Designing a minibinder against ABC transporter A family member 2

The starting design is an 85-residue minibinder that lays its second strand along a strand of its target, ABC transporter A family member 2 from Pentapetalae, possibly just one domain of that protein. All structures and binding effects here come from computation, with nothing measured.

Target sequence: MFAFDILWDALSGQEHLHLFASVKGLPPASITSIAEKSLAEVRLTEAAKMRAGSYSGGMKRRLRVAIALIGDPKLVILDEPTTGMDPITRRHVWDIINNAKKGRVIVLTTHSMEEADILSDRIGIMA

Starting binder: DPNGIPTFVAPFGGKKLPVSVPVDMPKEEAGDIALTIFRRLFPDKPELEDEMRKEIEKIIDSPDDPDDVVRIFEILMSYIRRANQ

Predicted starting complex, target first:
């Protein structure tokens, strides 16, 4: 997974999720609702129709997380998901990942001792 | 029992590798996922993968135990540590 790779700048967040839902073979009748739910989970609903080229770095990171999660896979692997982020955006992404743990195996790679410790100790913590 | 979502941590090439696991998943699925993780991280160590698979199969072939999923992922962590040397 390429955590800092450029998304498709000309596509909106919604269009990315439609594309990847189609590639993963999700039912066509369900794709729009699945894409909307996935954007809401990463707090991109209001930016859904904005082109990804206009997204901030934090928004692009959240979109990449949504792409990794679409289709409710049982295994999600995230390579250094918050490296290079400001502290506020990192905490937001950590919250998204912690919510995504429900019903899934989540694997991270990280150089950050804080990231490993927070995610390791977050079980049952909602603050 | 879905009281919490335990996280297992192993070293991986100078990084940390936290793995968060819902313990109420079926143990056969947990075994498949654990093998998939190891294979992705260490595609060059098929002998260790085969040893790990055999240990996991002992749990899968045994009567169900509430700790089966935890034990499977502890086995995964042990083999990740061995693979890192």
């Amino acid at each position: 997974m390429f955590a800092f790779d450029i998304l498709w700048d000309a596509l909106s967040g919604q269009e990315h999720l439609h594309l990847f839902a189609s590639v993963k073979g999700l039912p066509p009748a369900s794709i729009t609702s699945i894409a909307e739910k996935s954007l809401a989970e990463v707090r991109l609903t209001e930016a859904a129709k904005m082109r990804a080229g206009s997204y901030s770095g934090g928004m692009k990171r959240r979109l990449r997380v949504a792409i990794a999660l679409i289709g409710d896979p049982k295994l999600v692997i995230l390579d250094e998901p918050t490296t290079g982020m400001d502290p506020i955006t990192r905490r937001h992404v950590w919250d998204i990942i912690n919510n995504a743990k429900k019903g899934r195996v989540i694997v991270l790679t990280t150089h950050s001792m804080e990231e490993a410790d927070i995610l390791s100790d977050r079980i049952g913590i909602m603050a | 029992d879905p009281n919490g979502i335990p996280t297992f941590v192993a070293p991986f090439g100078g990084k940390k590798l936290p793995v968060s696991v819902p313990v109420d998943m079926p143990k056969e699925e947990a075994g498949d996922i654990a093998l998939t993780i190891f294979r992705r991280l260490f595609p060059d160590k098929p002998e260790l993968e085969d040893e790990m698979r055999k240990e996991i199969e002992k749990i899968i072939d045994s009567p169900d135990d509430p700790d089966d999923v935890v034990r499977i992922f502890e086995i995964l962590m042990s083999y990740i540590r061995r693979a890192n040397q």

Binder K16, P18 and S20 make backbone hydrogen bonds with target T110, L108 and I106, and binder K15 forms salt bridges with target D79 and E80. The binder's first strand lies near target S120 and I123, while its first helix covers target L75, I77, V105 and V107. Each mutant is built on, and compared with, the best design so far, the incumbent. Mutations are always in the binder.

Problem. What happens with K to N at position 15 and S to M at position 20, both in the second strand?

Solution. The pair is expected to hurt greatly. The mutant cannot be placed reliably, so its contacts are unknown. Neutral asparagine cannot keep K15's salt bridges, and methionine adds bulk beside target K101; either might be responsible.

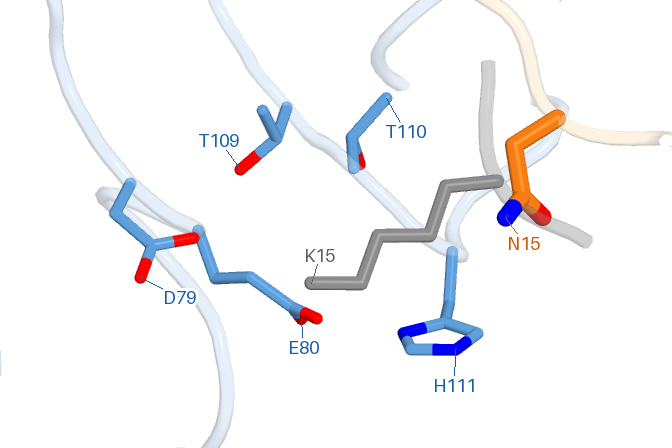
K to N at position 15, overlaid on the earlier pose near target D79 and E80, with the old side chain gray, the new orange and target residues blue. Dashes in these pictures mark polar contacts in a single prediction; only those that persist from model to model count as bonds in the text.

Problem. How do L to W at position 17 and P to Q at position 22, in the same strand, fare?

Solution. They are expected to hurt badly, and the binding pose becomes uncertain. L17 rests on target V107 and T109, where tryptophan may be too large. Glutamine gives up the proline ring that lies against target G103, R104 and V105.

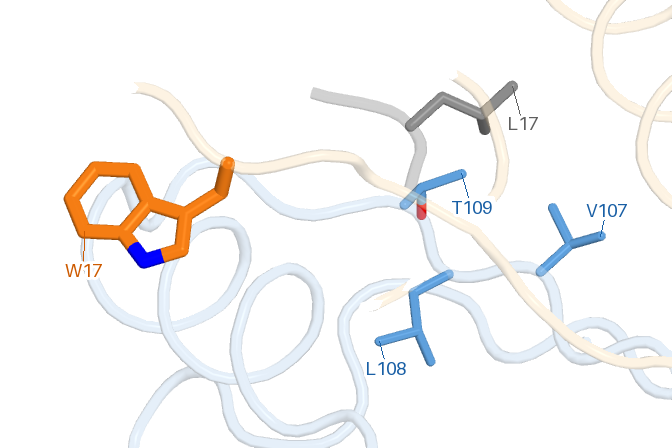
L to W at position 17, overlaid on the earlier pose by target V107 and T109.

Problem. Consider T to E at position 7, in the first strand, with E to R at position 29, in the first helix. What follows?

Solution. Expect these to hurt severely. No dependable pose emerges. In the incumbent, T7 meets target S120 and E29 meets target K74, so arginine could bring like charges together.

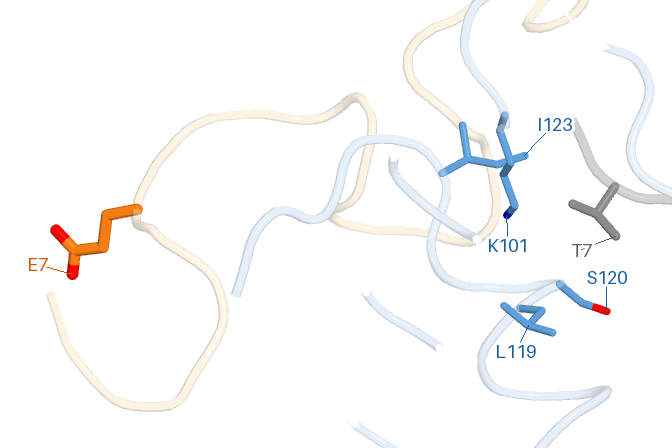
T to E at position 7, overlaid on the earlier pose near target S120 and I123.

Problem. What about K to R at position 15, with I to M at position 37 and R to K at position 40 in the first helix?

Solution. Together they are expected to hurt greatly, leaving the placement unresolved. Charges are preserved, so shape may matter: K15 reaches target D79 and E80, I37 fits against target L75 and V107, and R40 leans on target I77.

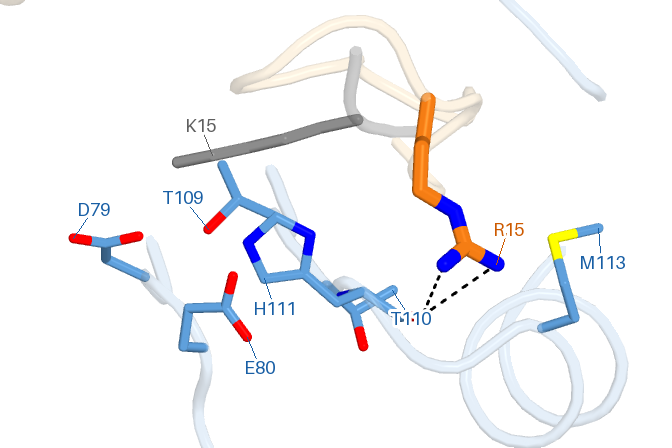
K to R at position 15, with target D79, E80 and H111.

Problem. What comes of G to A at loop position 4, S to N at position 20 and E to R at position 29?

Solution. This mutant is expected to hurt binding heavily, and has no trustworthy pose. G4 only grazes target I123. Enlarging S20 beside target K101, or again reversing the charge beside target K74, could contribute.

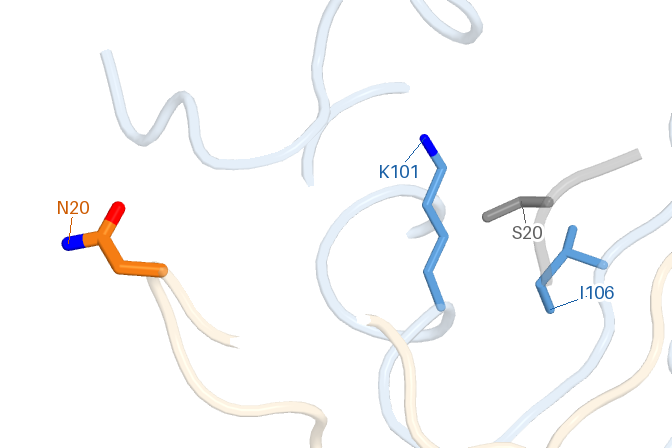
S to N at position 20, overlaid on the earlier pose by target K101 and I106.

Problem. How does V to I at position 19, in the second strand, do alongside E to Y at position 29?

Solution. The combination is expected to hurt a great deal, again without a settled pose. Isoleucine slightly enlarges the side chain on target V107, and tyrosine removes the negative charge near target K74. Their effects cannot be separated.

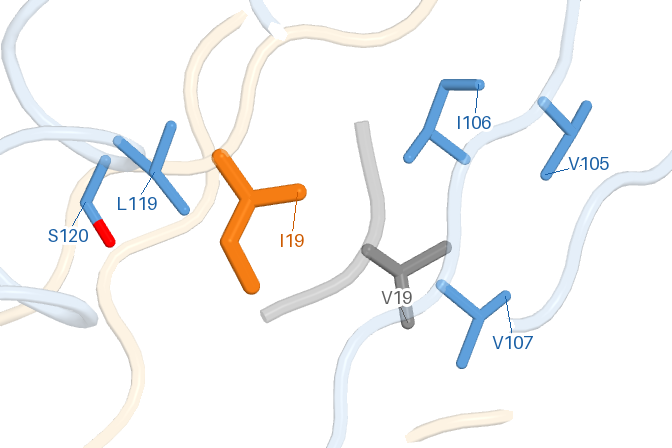
V to I at position 19, overlaid on the earlier pose near target V105 and V107.

Problem. Take V to T at position 9 and F to Y at position 12 in the first strand, with P to V at position 18 in the second. What results?

Solution. These are expected to help greatly, and all three carry forward in the new incumbent. V18 keeps the backbone bond and side-chain contact with target L108 and adds target A116. T9 still skims target S120, and Y12 still meets target T109. The gain comes despite binder I5, K16 and L17 losing contact with target I123, M113 and T109, respectively. Valine suits a strand better than proline, which lacks a backbone NH, making it a plausible but unisolated cause.

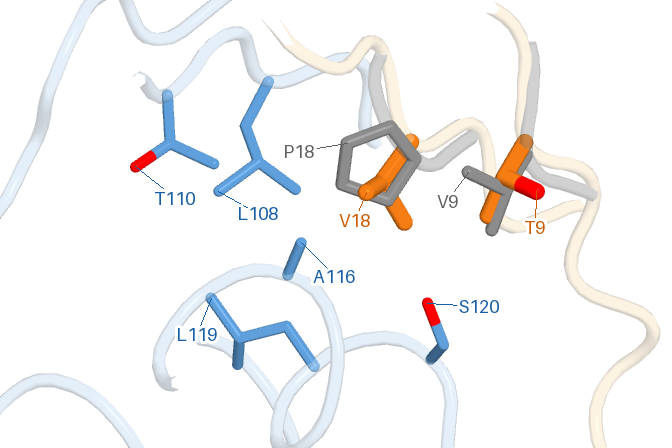
P to V at position 18 and V to T at position 9, with target L108, A116 and S120.

Problem. What do S to E at position 20 and I to L at position 33, in the first helix, do?

Solution. They are expected to hurt sharply. E20 gains a salt bridge with target K101, and binder V21 and R40 gain contacts with target V105 and F4. However, L33 loses target K74 and binder V18 loses target A116. An added salt bridge does not guarantee a better design.

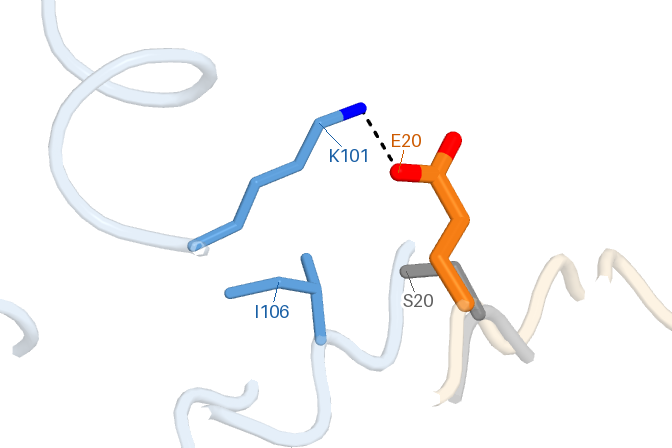
S to E at position 20, beside target K101 and I106.

Problem. And if I to L at position 33 comes with K to F at position 15?

Solution. This pair is expected to hurt. F15 lies against target E80, T110 and H111 but cannot keep the salt bridge to target D79. L33 retains only target V105, and binder T36 also loses target L75. Both lost charge pairing and looser helix packing may count.

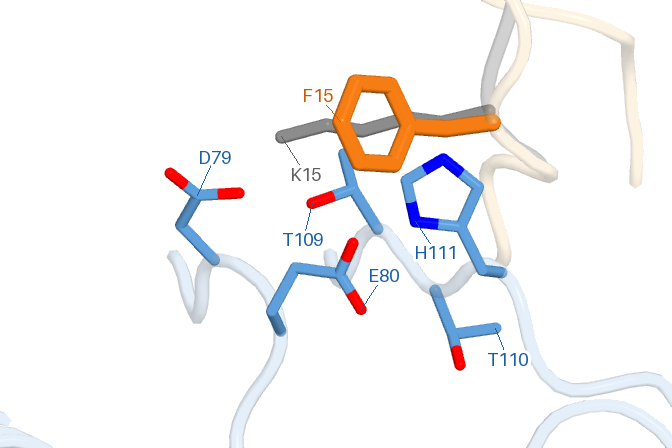
K to F at position 15, among target D79, E80 and H111.

Problem. What is the effect of K to D at position 15, L to E at position 17 and R to F at position 40?

Solution. They are expected to hurt severely, and the model finds no reliable placement. Aspartate would face the acidic target D79, and glutamate would bring charge near target V107. Phenylalanine cannot make R40's hydrogen bond to the backbone of target F2.

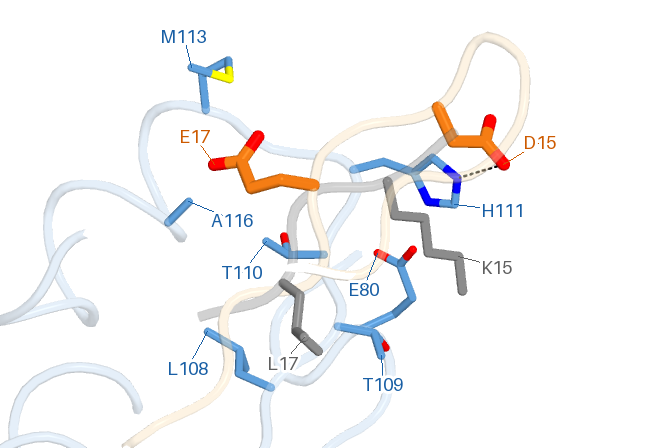
K to D at position 15 and L to E at position 17, near target E80, L108 and T109.

Problem. How do I to E at position 5 in the first strand, G to M at loop position 14 and E to Q at position 29 compare?

Solution. The set is expected to hurt. Position 5 leaves target K101 and merely brushes target D121. Positions 14 and 29 remain marginal against target H111 and K74, so the lost nonpolar contact at 5 is the likeliest explanation.

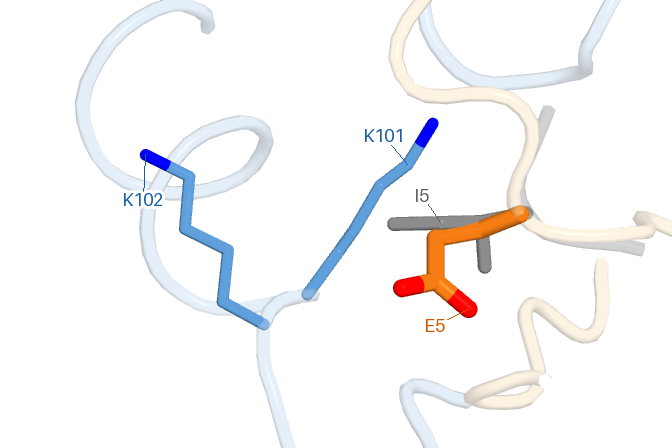
I to E at position 5, with target K101 and K102.

Problem. What about K to L at position 16, in the second strand, and I to F at position 33?

Solution. Little change is expected, and the incumbent stays. L16 keeps the backbone bond to target T110 but trades target A116 for M113. F33 preserves the contacts with target K74, L75 and V105. Binder E29 gains a salt bridge to target K74, without net benefit.

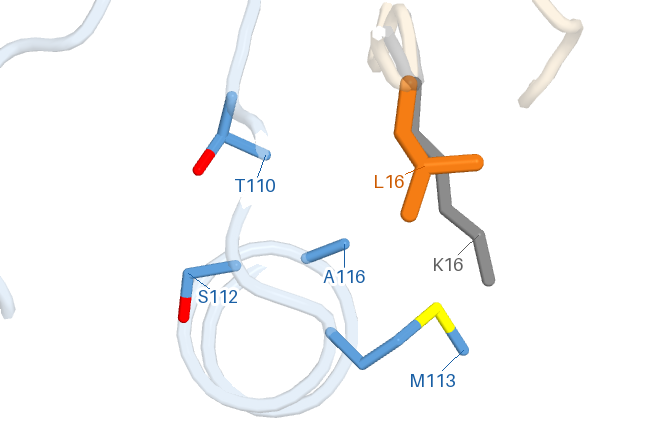
K to L at position 16, near target M113 and A116.

Problem. What follows from N to L at loop position 3, I to L at position 5 and I to V at position 33?

Solution. The expected effect is about neutral, so none is kept. Position 3 makes no lasting contact either way, and L5 still rests on target K101. V33 loses target K74 but holds L75 and V105, while binder L17 regains target T109.

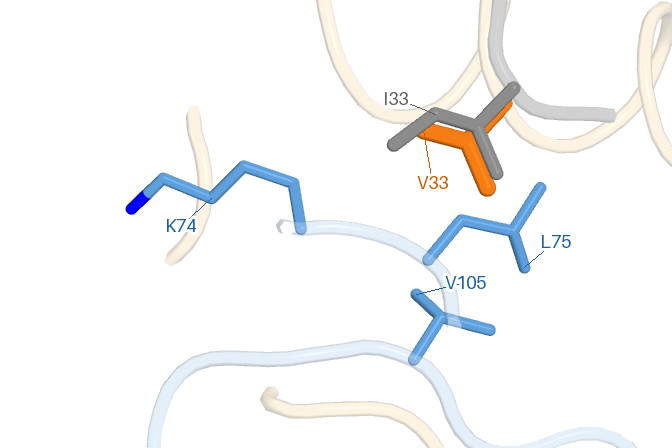
I to V at position 33, with target K74, L75 and V105.

Problem. How do P to A at position 6, in the first strand, and K to I at position 16 fare?

Solution. They are expected to help, and both enter the incumbent. I16 keeps the backbone bond to target T110 and covers both target M113 and A116, where lysine and leucine each reached only one. Binder V21 also gains target V105. Position 6 has no steady contact before or after, which points to the strand-favoring isoleucine, though alanine could act indirectly.

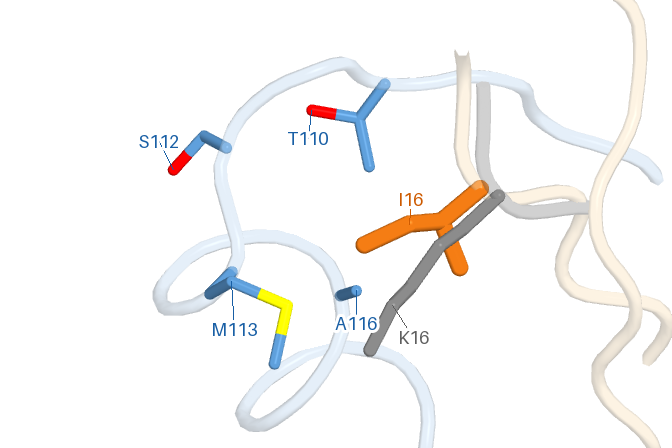
K to I at position 16, with target T110, M113 and A116.

Problem. Suppose we make V to I at position 19, V to A at position 21 in the same strand, and F to H at loop position 42. What then?

Solution. No real difference is expected, and the incumbent stands. I19 stays on target V107, A21 only skims target R104 and V105, and position 42 still has no stable contact. Binder V18 and P22 lose packing with target L108 and V105. The contacts do not explain why this costs so little.

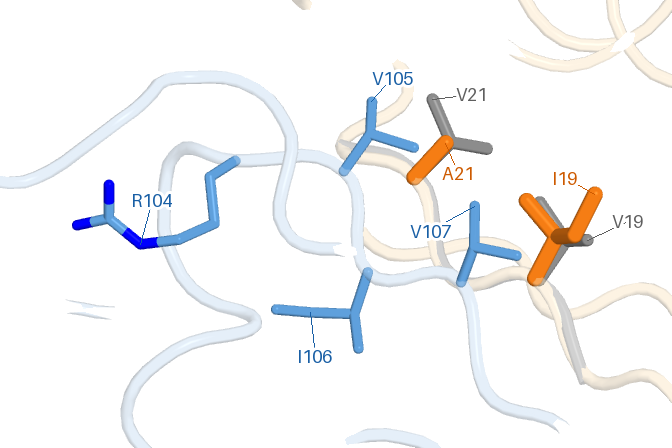
V to I at position 19 and V to A at position 21, by target V105 and V107.

Problem. What do N to Q at position 3, S to G at position 20 and P to S at position 22 bring?

Solution. They are expected to hurt. G20 keeps its backbone bond to target I106 but loses target K101. S22 swaps proline's broad contact for a hydrogen bond to the backbone of target G103, and binder T7 loses its bond to target S120. New contacts, including Q3 with target A127 and binder I5 and T7 with target I123, apparently fail to compensate.

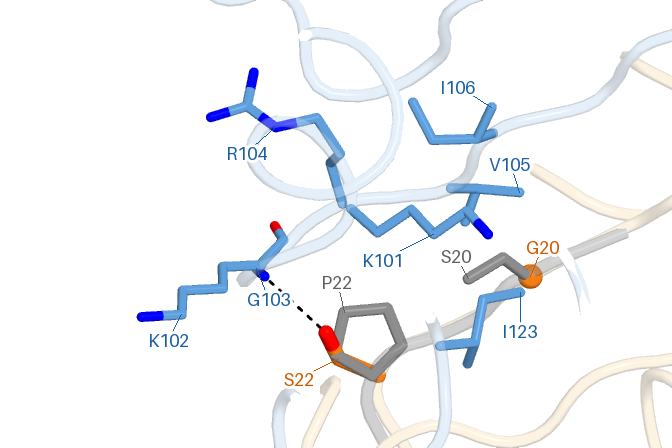
P to S at position 22 and S to G at position 20, along target K101, G103 and V105.

Problem. How about L to Q at position 17 with R to K at position 40?

Solution. Expect this to hurt. Where leucine touched only lightly, Q17 contacts target V107 and hydrogen-bonds to target T109, and K40 stays on target I77. Yet binder K15 and P22 lose packing with target E80 and V105. Sheltering a polar amide from water may cost more than its bond returns.

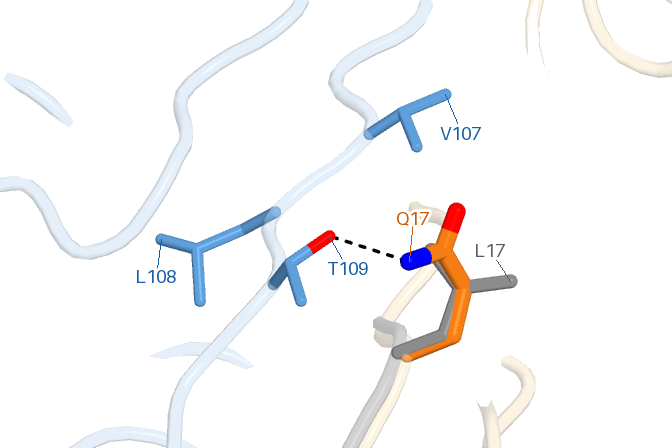
L to Q at position 17, beside target V107 and T109.

Problem. What happens with P to A at loop position 2, I to D at position 16 and R to M at position 40?

Solution. The mutations are expected to hurt greatly. D16 keeps the backbone bond to target T110 but loses target M113 and A116, a nonpolar patch that probably suits a short acid poorly. Binder P22 also loses target V105. M40 retains target I77 and adds target F2, while position 2 still makes no steady contact.

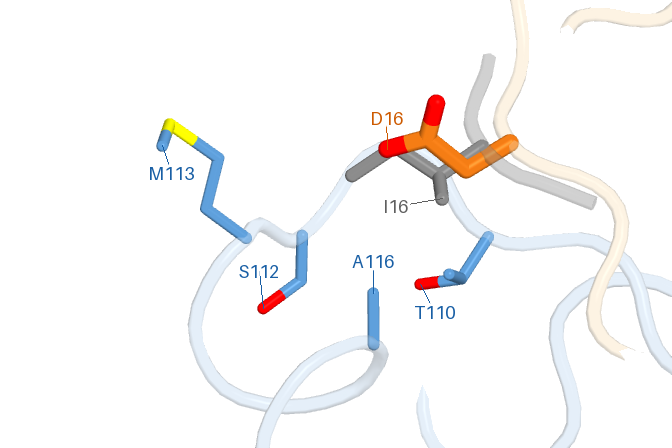
I to D at position 16, near target M113 and A116.

The best design overall carries P to A at position 6, V to T at 9, F to Y at 12, K to I at 16 and P to V at 18. It is predicted to bind far better than the start, with a confidently modelled interface.

Final binder: DPNGIATFTAPYGGKILVVSVPVDMPKEEAGDIALTIFRRLFPDKPELEDEMRKEIEKIIDSPDDPDDVVRIFEILMSYIRRANQ

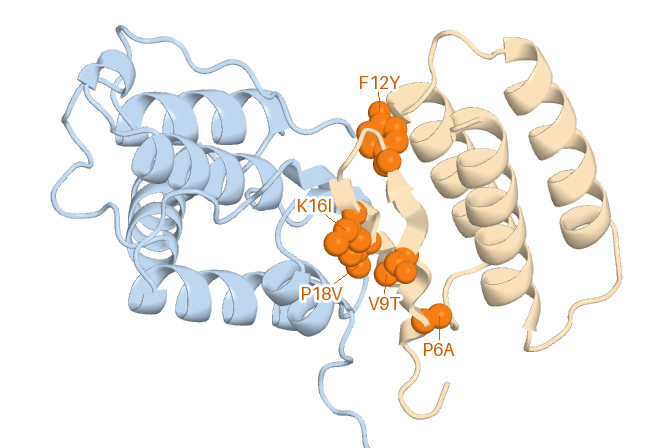
The final complex, with the target pale blue, the binder pale orange and side chains changed from the start as orange spheres.

The predictions favor a binder strand paired with target T110, L108 and I106 through positions 16, 18 and 20. Branched nonpolar side chains suit 16 and 18, covering target M113, A116 and L108. They also favor lysine at 15 for target D79 and E80, serine at 20, and proline at 22 against target G103 to V105.

Around that strand, the favored design keeps a nonpolar side chain at 5 on target K101, threonine at 7 bonding to target S120, and arginine at 40 on target I77. Binder V19, V21, M25, I33, T36, I37 and F73 cover the greasy surface of target L75, V105 and V107, with some latitude at 19, 21 and 33.

The predictions argue against acids at 5, 15 and 16, polar or bulky replacements at 17, and trading nonpolar packing for a new salt bridge or hydrogen bond. Since every mutant combines mutations, each preference for a single position remains an inference.